# A nanobody against the endoribonuclease YbeY

A proline in a short loop between helices marks this site on YbeY, an endoribonuclease from Sphingomonadaceae. Around it lie charged side chains and greasy patches of phenylalanine and methionine. The binder is a 116-residue nanobody (VHH).

Target sequence, possibly one domain of the protein: MIDVAVTIDPCWEGEGDWQTSLTKAVEATLDASPFRFWLTLPATAEVAIQLTDDREVQLLNATWRGKDRPTNVLSFPQLEREEVMNGAPMPLVETLFGDIVLAWETCAREASEKSVSIRAHAIHLVVHGTLHLLGYDHQTEQDAEAMEGLEKQVMESLGFADPYTLEGAN

Starting nanobody: EVQLVESGGGQVETGGSLRLSCQASGSTYILLFAAWFRQRPGKEREFVATIEIINNLLTYGSSVKGRFTISRDNAKSTVYLQMNSLKPEDTAVYYCYADFRRELSWGQGTQVTVSS

Predicted starting complex, target first:
Amino acid sequence: MIDVAVTIDPCWEGEGDWQTSLTKAVEATLDASPFRFWLTLPATAEVAIQLTDDREVQLLNATWRGKDRPTNVLSFPQLEREEVMNGAPMPLVETLFGDIVLAWETCAREASEKSVSIRAHAIHLVVHGTLHLLGYDHQTEQDAEAMEGLEKQVMESLGFADPYTLEGAN
Amino acid sequence: EVQLVESGGGQVETGGSLRLSCQASGSTYILLFAAWFRQRPGKEREFVATIEIINNLLTYGSSVKGRFTISRDNAKSTVYLQMNSLKPEDTAVYYCYADFRRELSWGQGTQVTVSS
């Protein structure tokens, strides 16, 4: 089972219910991957999502990534892919997959530039961040294309358009 | 309902090879992803290999990387695990886990025994 803990800064509160939408996004990401078995395990895994601002994300990016600038989303995996695939090593102990942190100002600007709602954009970034918690990466062009293909599949299952086809579109 | 039938297990000497098969019964289905897991004597179930179709991703457990290869044959609705350079610690029951047509299934397991 998956427990999605959402913390919401005031700048995000004008966009409706995030807890339900982001829980569904995390679950759909697992459902589309070999990690689907986590949805039915008796053991619980946790994903922590923080909807915050550029300042907080910039601080985290500087502290943990050595990049003193904001970005749209940061992901902090607590487990390697193999550890997540092995399931719960201690069934009675909650397993922390990690944290996903979104920056309001950057996300809002990007949503405007792409002519999509902030909700659709944030859901996409949470899908993307969840894939990182599961050990997917995009270090090469091939890895990026493979990961984007899976993101498209997940977004379509949630009722959203392909997030990458809309980039640079008319 | 999709049922998975594993085969190809057995006894082999250290350094030997085996190929496990996992076939979906019924009609031909579109594979979304599959994995092999194993349970060694007295151990928890552990991940061995995955294949994901949408993103063309193959992933291996650290203890088998470079020795085992996962593959598939769509015409036969079959997933394979080629196991080379087998070691006694590879002795386990191997389980197939696959999603055909949004129906996730587990096989019953096939025993692999690697003698010293």

Every structure and binding outcome here comes from computation, and none from measurement. Residues are numbered sequentially along each chain, without an antibody numbering scheme. Mutations are always in the binder, and each design is built on and compared with the incumbent, the best design so far.

## The loop around target P34 and its flanks

Q: Is T28I+L32R+R102G likely to strengthen binding?

A: Yes, it is predicted to. Binder R102 formed a salt bridge with target D31 while lying near the like charge of target R36. Now R32 in CDR1, where leucine made no lasting contact, supplies that bridge and a hydrogen bond to the D31 backbone, though it too lies near R36. G102 in CDR3 hydrogen-bonds to R36 through its backbone, and binder F37 gains contact with target F37. Position 28 stays off the interface. The added hydrogen bonds may help, but no mutation is tested alone. All three carry forward.

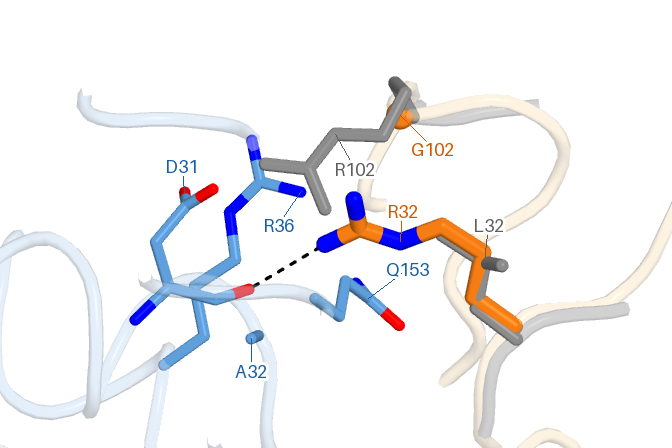
L32R and R102G near target D31, A32 and R36, with old side chains gray, new ones orange and target residues blue. The close-ups each come from a single predicted structure, whose polar contacts are dashed; the text follows the consensus of the predictions, so the two can differ.

Q: I'm deciding whether to order F33P+L104F. Is it predicted to bind better or worse than the incumbent?

A: Far worse, and the model cannot place it reliably. Binder F33 in CDR1 lies across target A32, S33, P34 and R36, while L104 in CDR3 rests against R36. Proline would give up that broad aromatic face and constrain the backbone, and phenylalanine at 104 might crowd its neighbor.

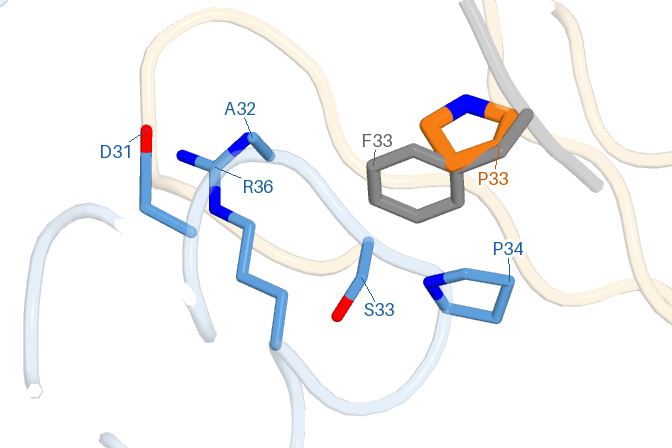
F33P superimposed on the incumbent's pose, beside target S33, P34 and R36.

Q: Would F33A+I54L be expected to bind better or worse than the incumbent?

A: Much worse, with no dependable binding mode. Alanine strips the ring from binder F33, and leucine reshapes the CDR2 side chain that touches target Q153. Losing the ring seems the larger change, but the effects are not separated.

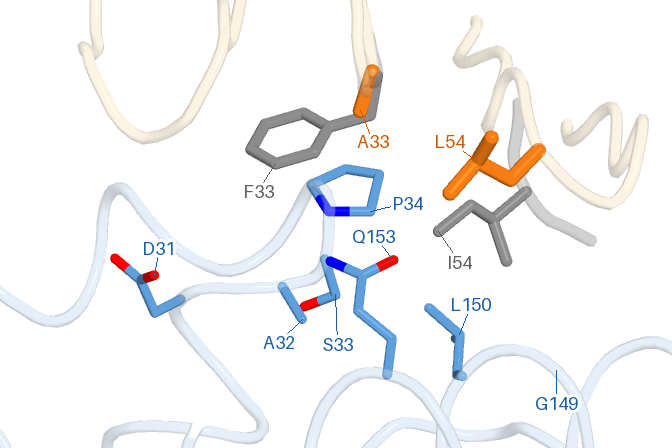
F33A and I54L overlaid on the incumbent's pose, near target P34, L150 and Q153.

Q: Any predicted binding penalty from E52P+D99Y?

A: Yes, a clear one. Binder E52 in CDR2 had a salt bridge to target R81, a hydrogen bond to Y136 and contact with P34, while binder D99 in CDR3 paired with target R36. With both acids gone, the nanobody docks differently: Y99 meets target L60, W64, F76, D99 and V101, and P52 only grazes W64. The charge pairs probably help hold the original orientation.

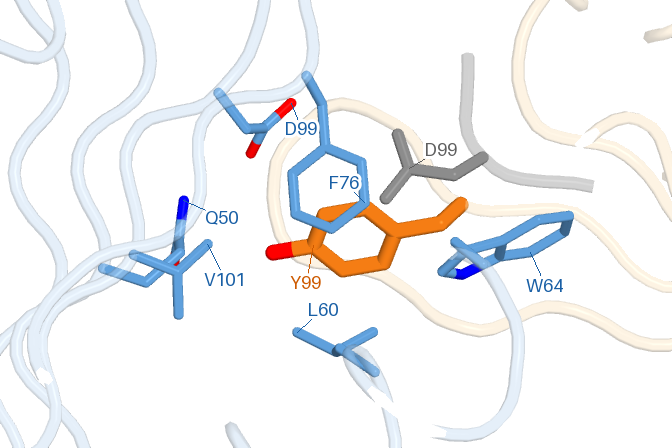
D99Y near target L60, W64 and F76, with the old binder superimposed on the new pose.

## CDR1 and the CDR2 edge

Q: True or false: relative to the incumbent, Y29D+I30G is predicted to favor binding.

A: True. Neither CDR1 position holds a lasting target contact before or after, so contacts do not explain the gain. Shedding two bulky side chains might let the loop present binder R32 and F33 more comfortably, but that is conjecture. Both mutations join the incumbent.

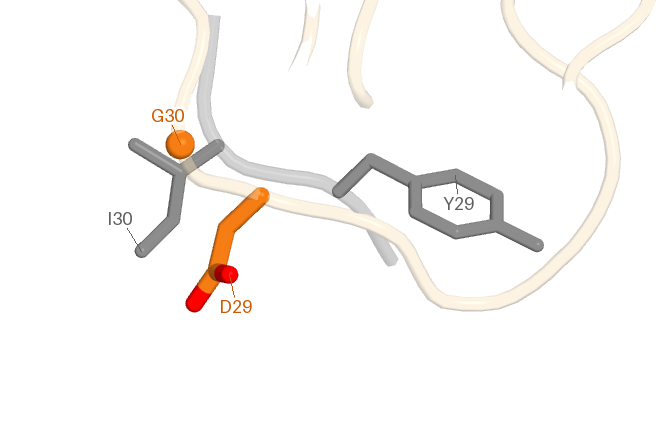
Y29D and I30G, with no target residue close enough to draw.

Q: Is R32Y+F33Y likely to strengthen binding?

A: No, it probably weakens it greatly, and no trustworthy pose emerges. Tyrosine at binder position 32 cannot form a salt bridge with target D31. At 33 it keeps the ring but adds a hydroxyl, which may fit poorly against the target loop.

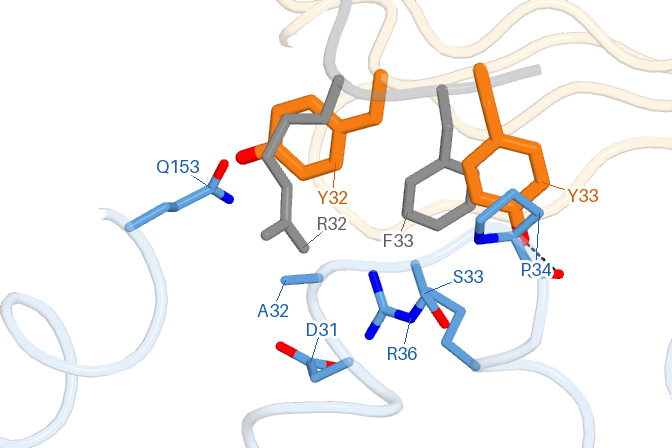
R32Y and F33Y beside target D31, S33, P34 and R36.

Q: Before I order N55Y+L57M, is it expected to bind better or worse than the incumbent?

A: Far worse. Binder N55 touched target A146, and Y55 extends to G149 and L150, hydrogen-bonding to the G149 backbone. M57 keeps leucine's contact with target Y136 and adds A146, and binder T59 gains a hydrogen bond to target R81. However, the bridge from binder R32 to target D31 breaks, binder F33 leaves target A32, and the two F37 residues part. Extra bulk in CDR2 may shift the nanobody off these contacts.

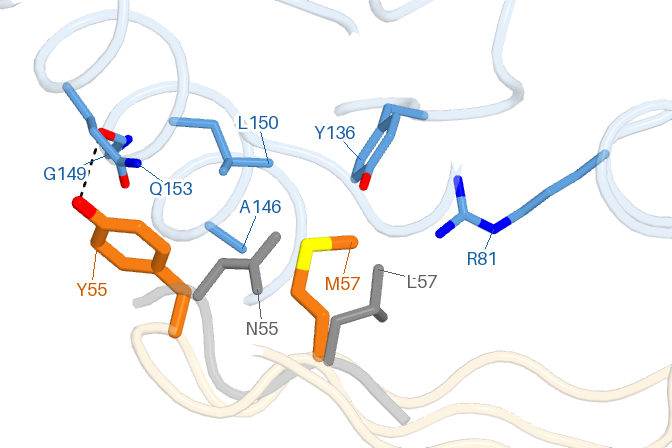
N55Y and L57M near target Y136, A146, G149 and L150.

Q: Would I28T+F33A+G102S bind better or worse than the incumbent in the model?

A: Much worse. Binder A33 reaches only target P34, S102 loses glycine's backbone bond to target R36, and position 28 still makes no steady contact. The bridge to target D31 goes, as do binder T50's contact with P34 and the contact between the F37 residues. New interactions, including a backbone bond from binder F100 to R36, evidently do not compensate.

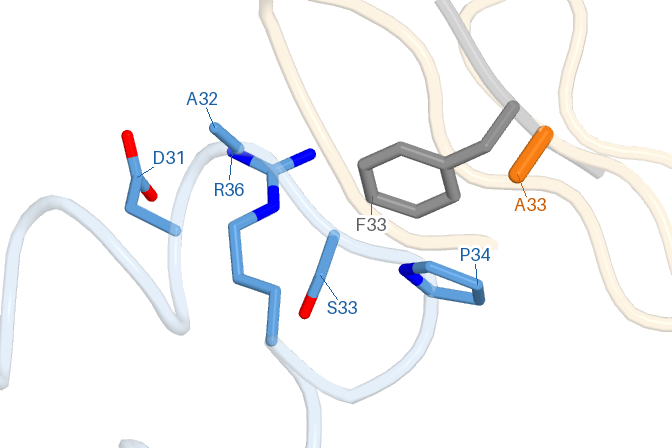
F33A beside target A32, S33, P34 and R36.

## Target D31, R36 and the opposite rim

Q: Any predicted penalty from R32E+T59S+Y97G?

A: Yes, a heavy one, and the complex cannot be modelled with confidence. Binder E32 would set a negative charge beside target D31, and S59 trims a side chain that touches target R81. G97 removes the CDR3 tyrosine that lies against target P34 and F37 and hydrogen-bonds to their backbone. Any of these could contribute.

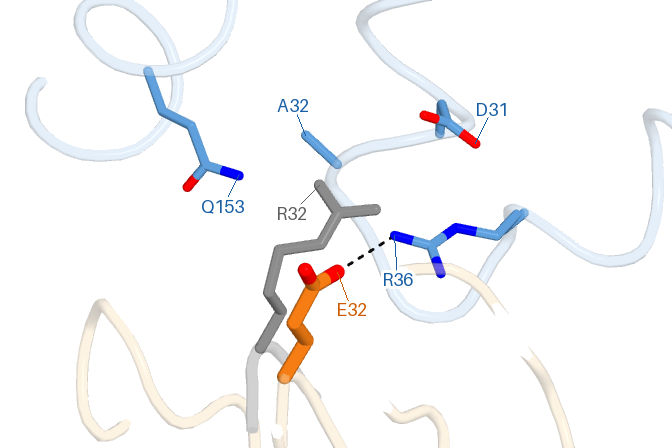
R32E near target D31, A32 and R36.

Q: True or false: R32Q+L57W+L104W is expected to favor binding over the incumbent.

A: False; it is predicted to disfavor binding strongly, leaving the pose uncertain. Glutamine can hydrogen-bond but has no charge to offer target D31. The tryptophans replace binder leucines lying against target Y136 and R36, where they may be too large.

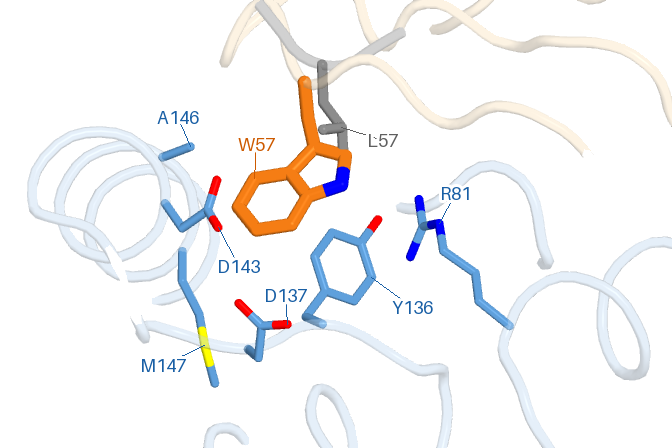
L57W near target R81, Y136 and A146.

Q: Is R32K+F33A likely to strengthen binding?

A: No, a large drop is predicted, without a reliable pose. Lysine keeps the positive charge facing target D31, though with fewer hydrogen-bond donors than arginine. Since the binder's F33 ring disappears too, this does not show whether lysine alone would serve.

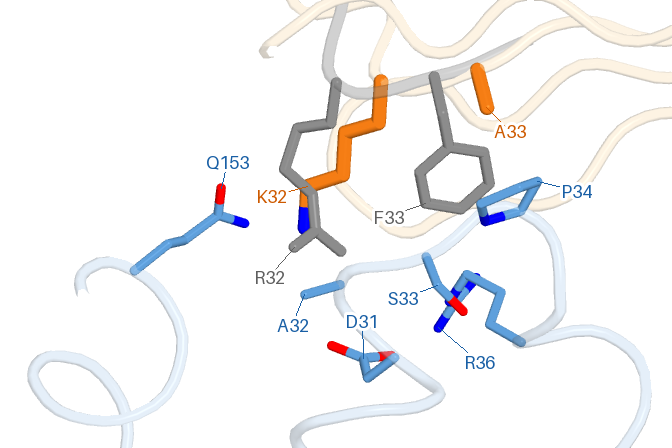
R32K and F33A beside target D31, P34 and R36.

Q: I'm considering ordering F33Y+E52D. Is predicted binding better or worse than the incumbent's?

A: Far worse, and the model settles on no convincing arrangement. Aspartate keeps binder E52's charge but is one carbon shorter, so it may fall short of target R81 and Y136. The added hydroxyl at binder position 33 could equally be responsible.

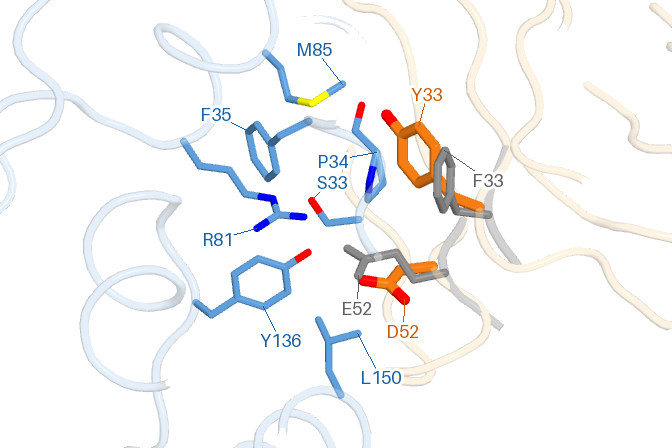
F33Y and E52D superimposed on the incumbent's pose, near target P34, R81 and Y136.

## The surface spanning target P34, F37, R81 and M85

Q: Would T50I+I54V+Y97F be expected to bind better or worse than the incumbent?

A: Worse. Binder I50 in CDR2 keeps threonine's contacts with target P34 and M85, but V54 only brushes Q153, where isoleucine also reached L150. Lacking the hydroxyl, binder F97 loses the backbone hydrogen bonds and the P34 contact, lying against target F37 and A88 instead. Binder L104 also meets target F37, but the D31 bridge breaks and binder F33 leaves target A32 and S33. The hydroxyl may help align the binder on the loop.

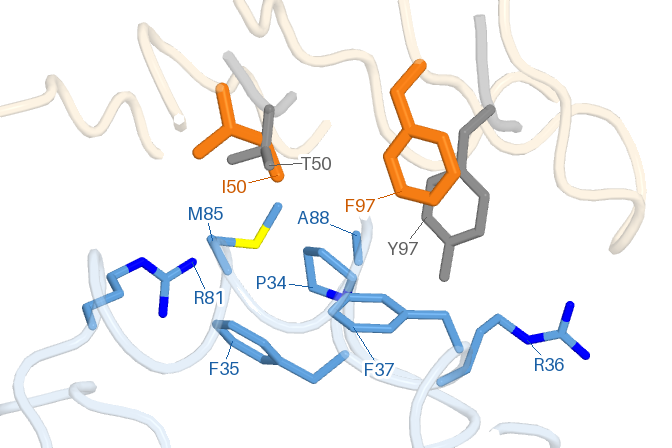
T50I and Y97F near target P34, F37, M85 and A88.

Q: Any penalty predicted for T59I+G102N?

A: Yes, a large one, with no credible pose. Isoleucine makes binder position 59 larger and nonpolar beside the charged target R81. Asparagine adds a side chain where binder G102 bonds to target R36 through its backbone, perhaps hindering that approach.

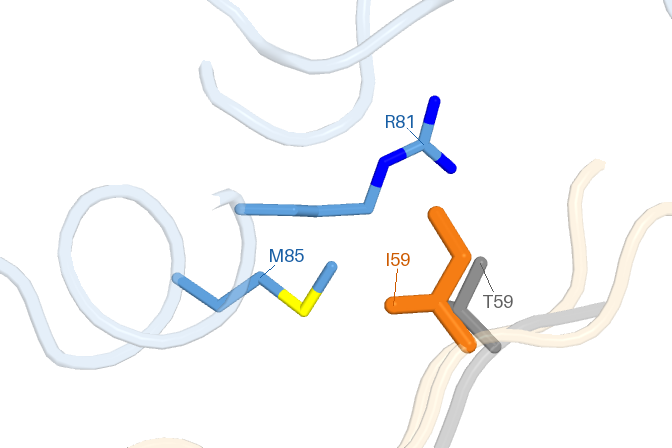
T59I beside target R81 and M85.

Q: True or false: in the model, F33Y+E103D favors binding relative to the incumbent.

A: False; predicted binding falls sharply. Binder Y33 hydrogen-bonds to the backbone of target S33 and still touches S33 and P34, but loses A32 and R36. Binder T50 and Y97 no longer rest against target P34, and the F37 residues separate. Binder position 103 only skims target R36 with either acid, so the tyrosine is the likelier cause, although it is not isolated.

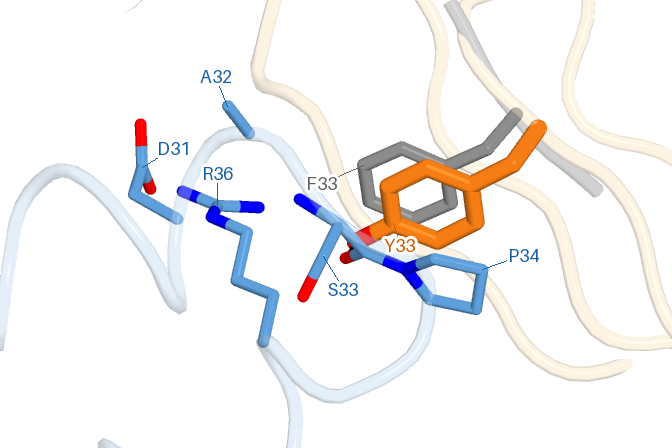
F33Y beside target A32, S33, P34 and R36.

Q: Is R32I+E103T+L104V likely to strengthen binding?

A: No, it probably weakens it severely, and the placement is unreliable. Binder I32 offers target D31 neither a charge nor a side-chain hydrogen bond. Next to target R36, T103 removes a negative charge and V104 shortens a contacting side chain.

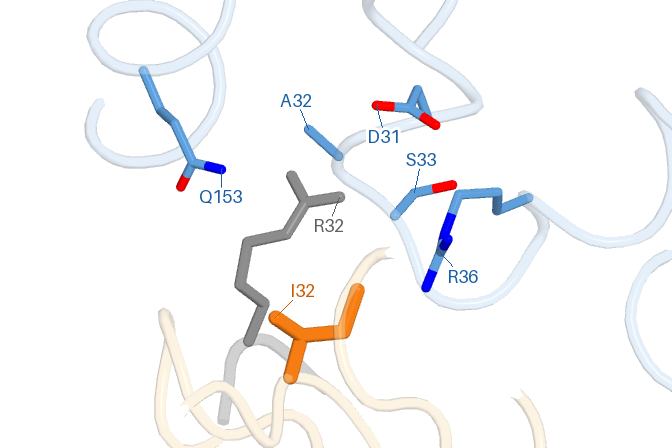
R32I near target D31, A32 and R36.

Q: If I order T50F+I54A, should I expect better or worse binding than the incumbent's?

A: Far worse, by prediction. Binder F50 touches target P34 and M85 just as threonine did, while A54 loses hold of L150 and Q153. The D31 bridge breaks, and binder F33 slips off target A32 and R36. A large ring at the center and a lost support at the edge may together unseat CDR1.

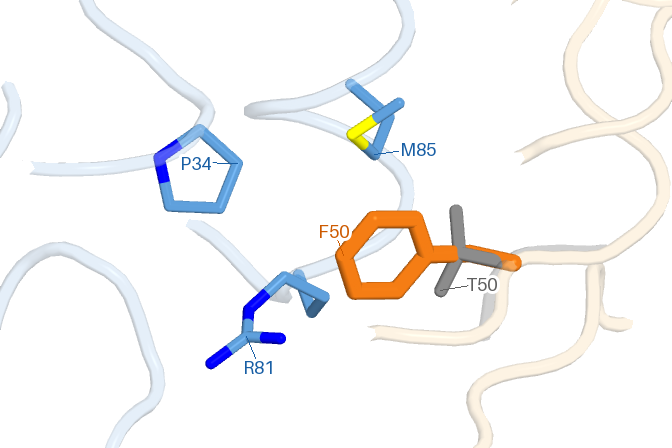
T50F near target P34, R81 and M85, with the old binder overlaid on the new pose.

Q: Would I54A+Y97L+L104I bind better or worse than the incumbent, as modelled?

A: Much worse, with no well-defined complex. Binder A54 is probably too short for target L150 and Q153, and L97 lacks the ring and hydroxyl that engage target P34 and F37. I104 alters the shape presented to target R36. Their separate shares are unknown.

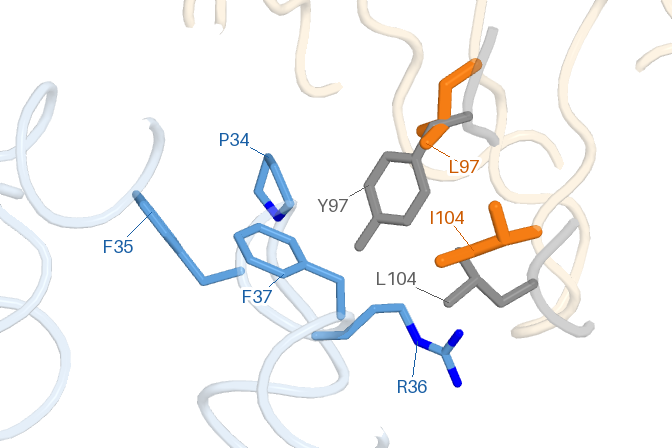
Y97L and L104I near target P34, R36 and F37.

## The whole interface

The best design carries T28I+Y29D+I30G+L32R+R102G. It is predicted to bind far better than the starting nanobody, and its interface is modelled with confidence.

Final nanobody: EVQLVESGGGQVETGGSLRLSCQASGSIDGLRFAAWFRQRPGKEREFVATIEIINNLLTYGSSVKGRFTISRDNAKSTVYLQMNSLKPEDTAVYYCYADFRGELSWGQGTQVTVSS

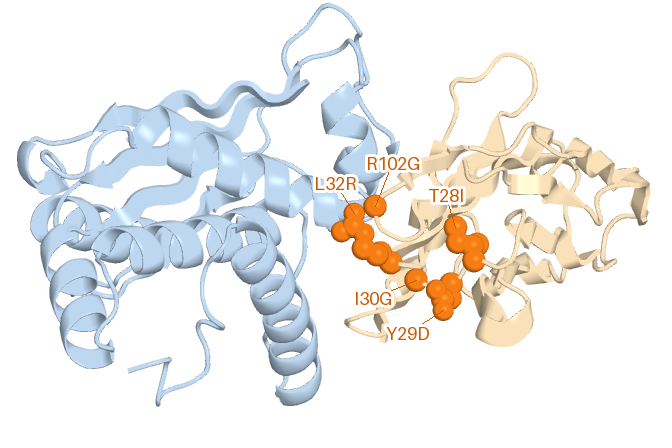
The final complex, with the target pale blue, the binder pale orange and side chains that differ from the start as orange spheres.

Because mutations always come in groups, preferences at single positions are inferences. The predictions favor enclosing target P34 with binder phenylalanine at 33, tyrosine at 97 and a compact threonine at 50. Around these, they favor matched charges: binder R32 for target D31, E52 for R81 and D99 for R36. Glycine at binder position 102 offers R36 a backbone bond, with L104 alongside.

At the edge, the predictions favor binder I54 against target L150 and Q153, with modest side chains at 55, 57 and 59. Binder D29 and G30 are favored as a pair, for reasons the contacts leave open. The framework contributes too, though it is never varied: binder F37 and F47 cover target M85, and S62 hydrogen-bonds to target E82.

The predictions argue against replacing binder R32, F33 or Y97, even with close relatives, against removing the acids at 52 and 99, and against adding bulk in CDR2. Above all, they disfavor gaining contacts at the rim at the cost of the hold on the target stretch from D31 to F37.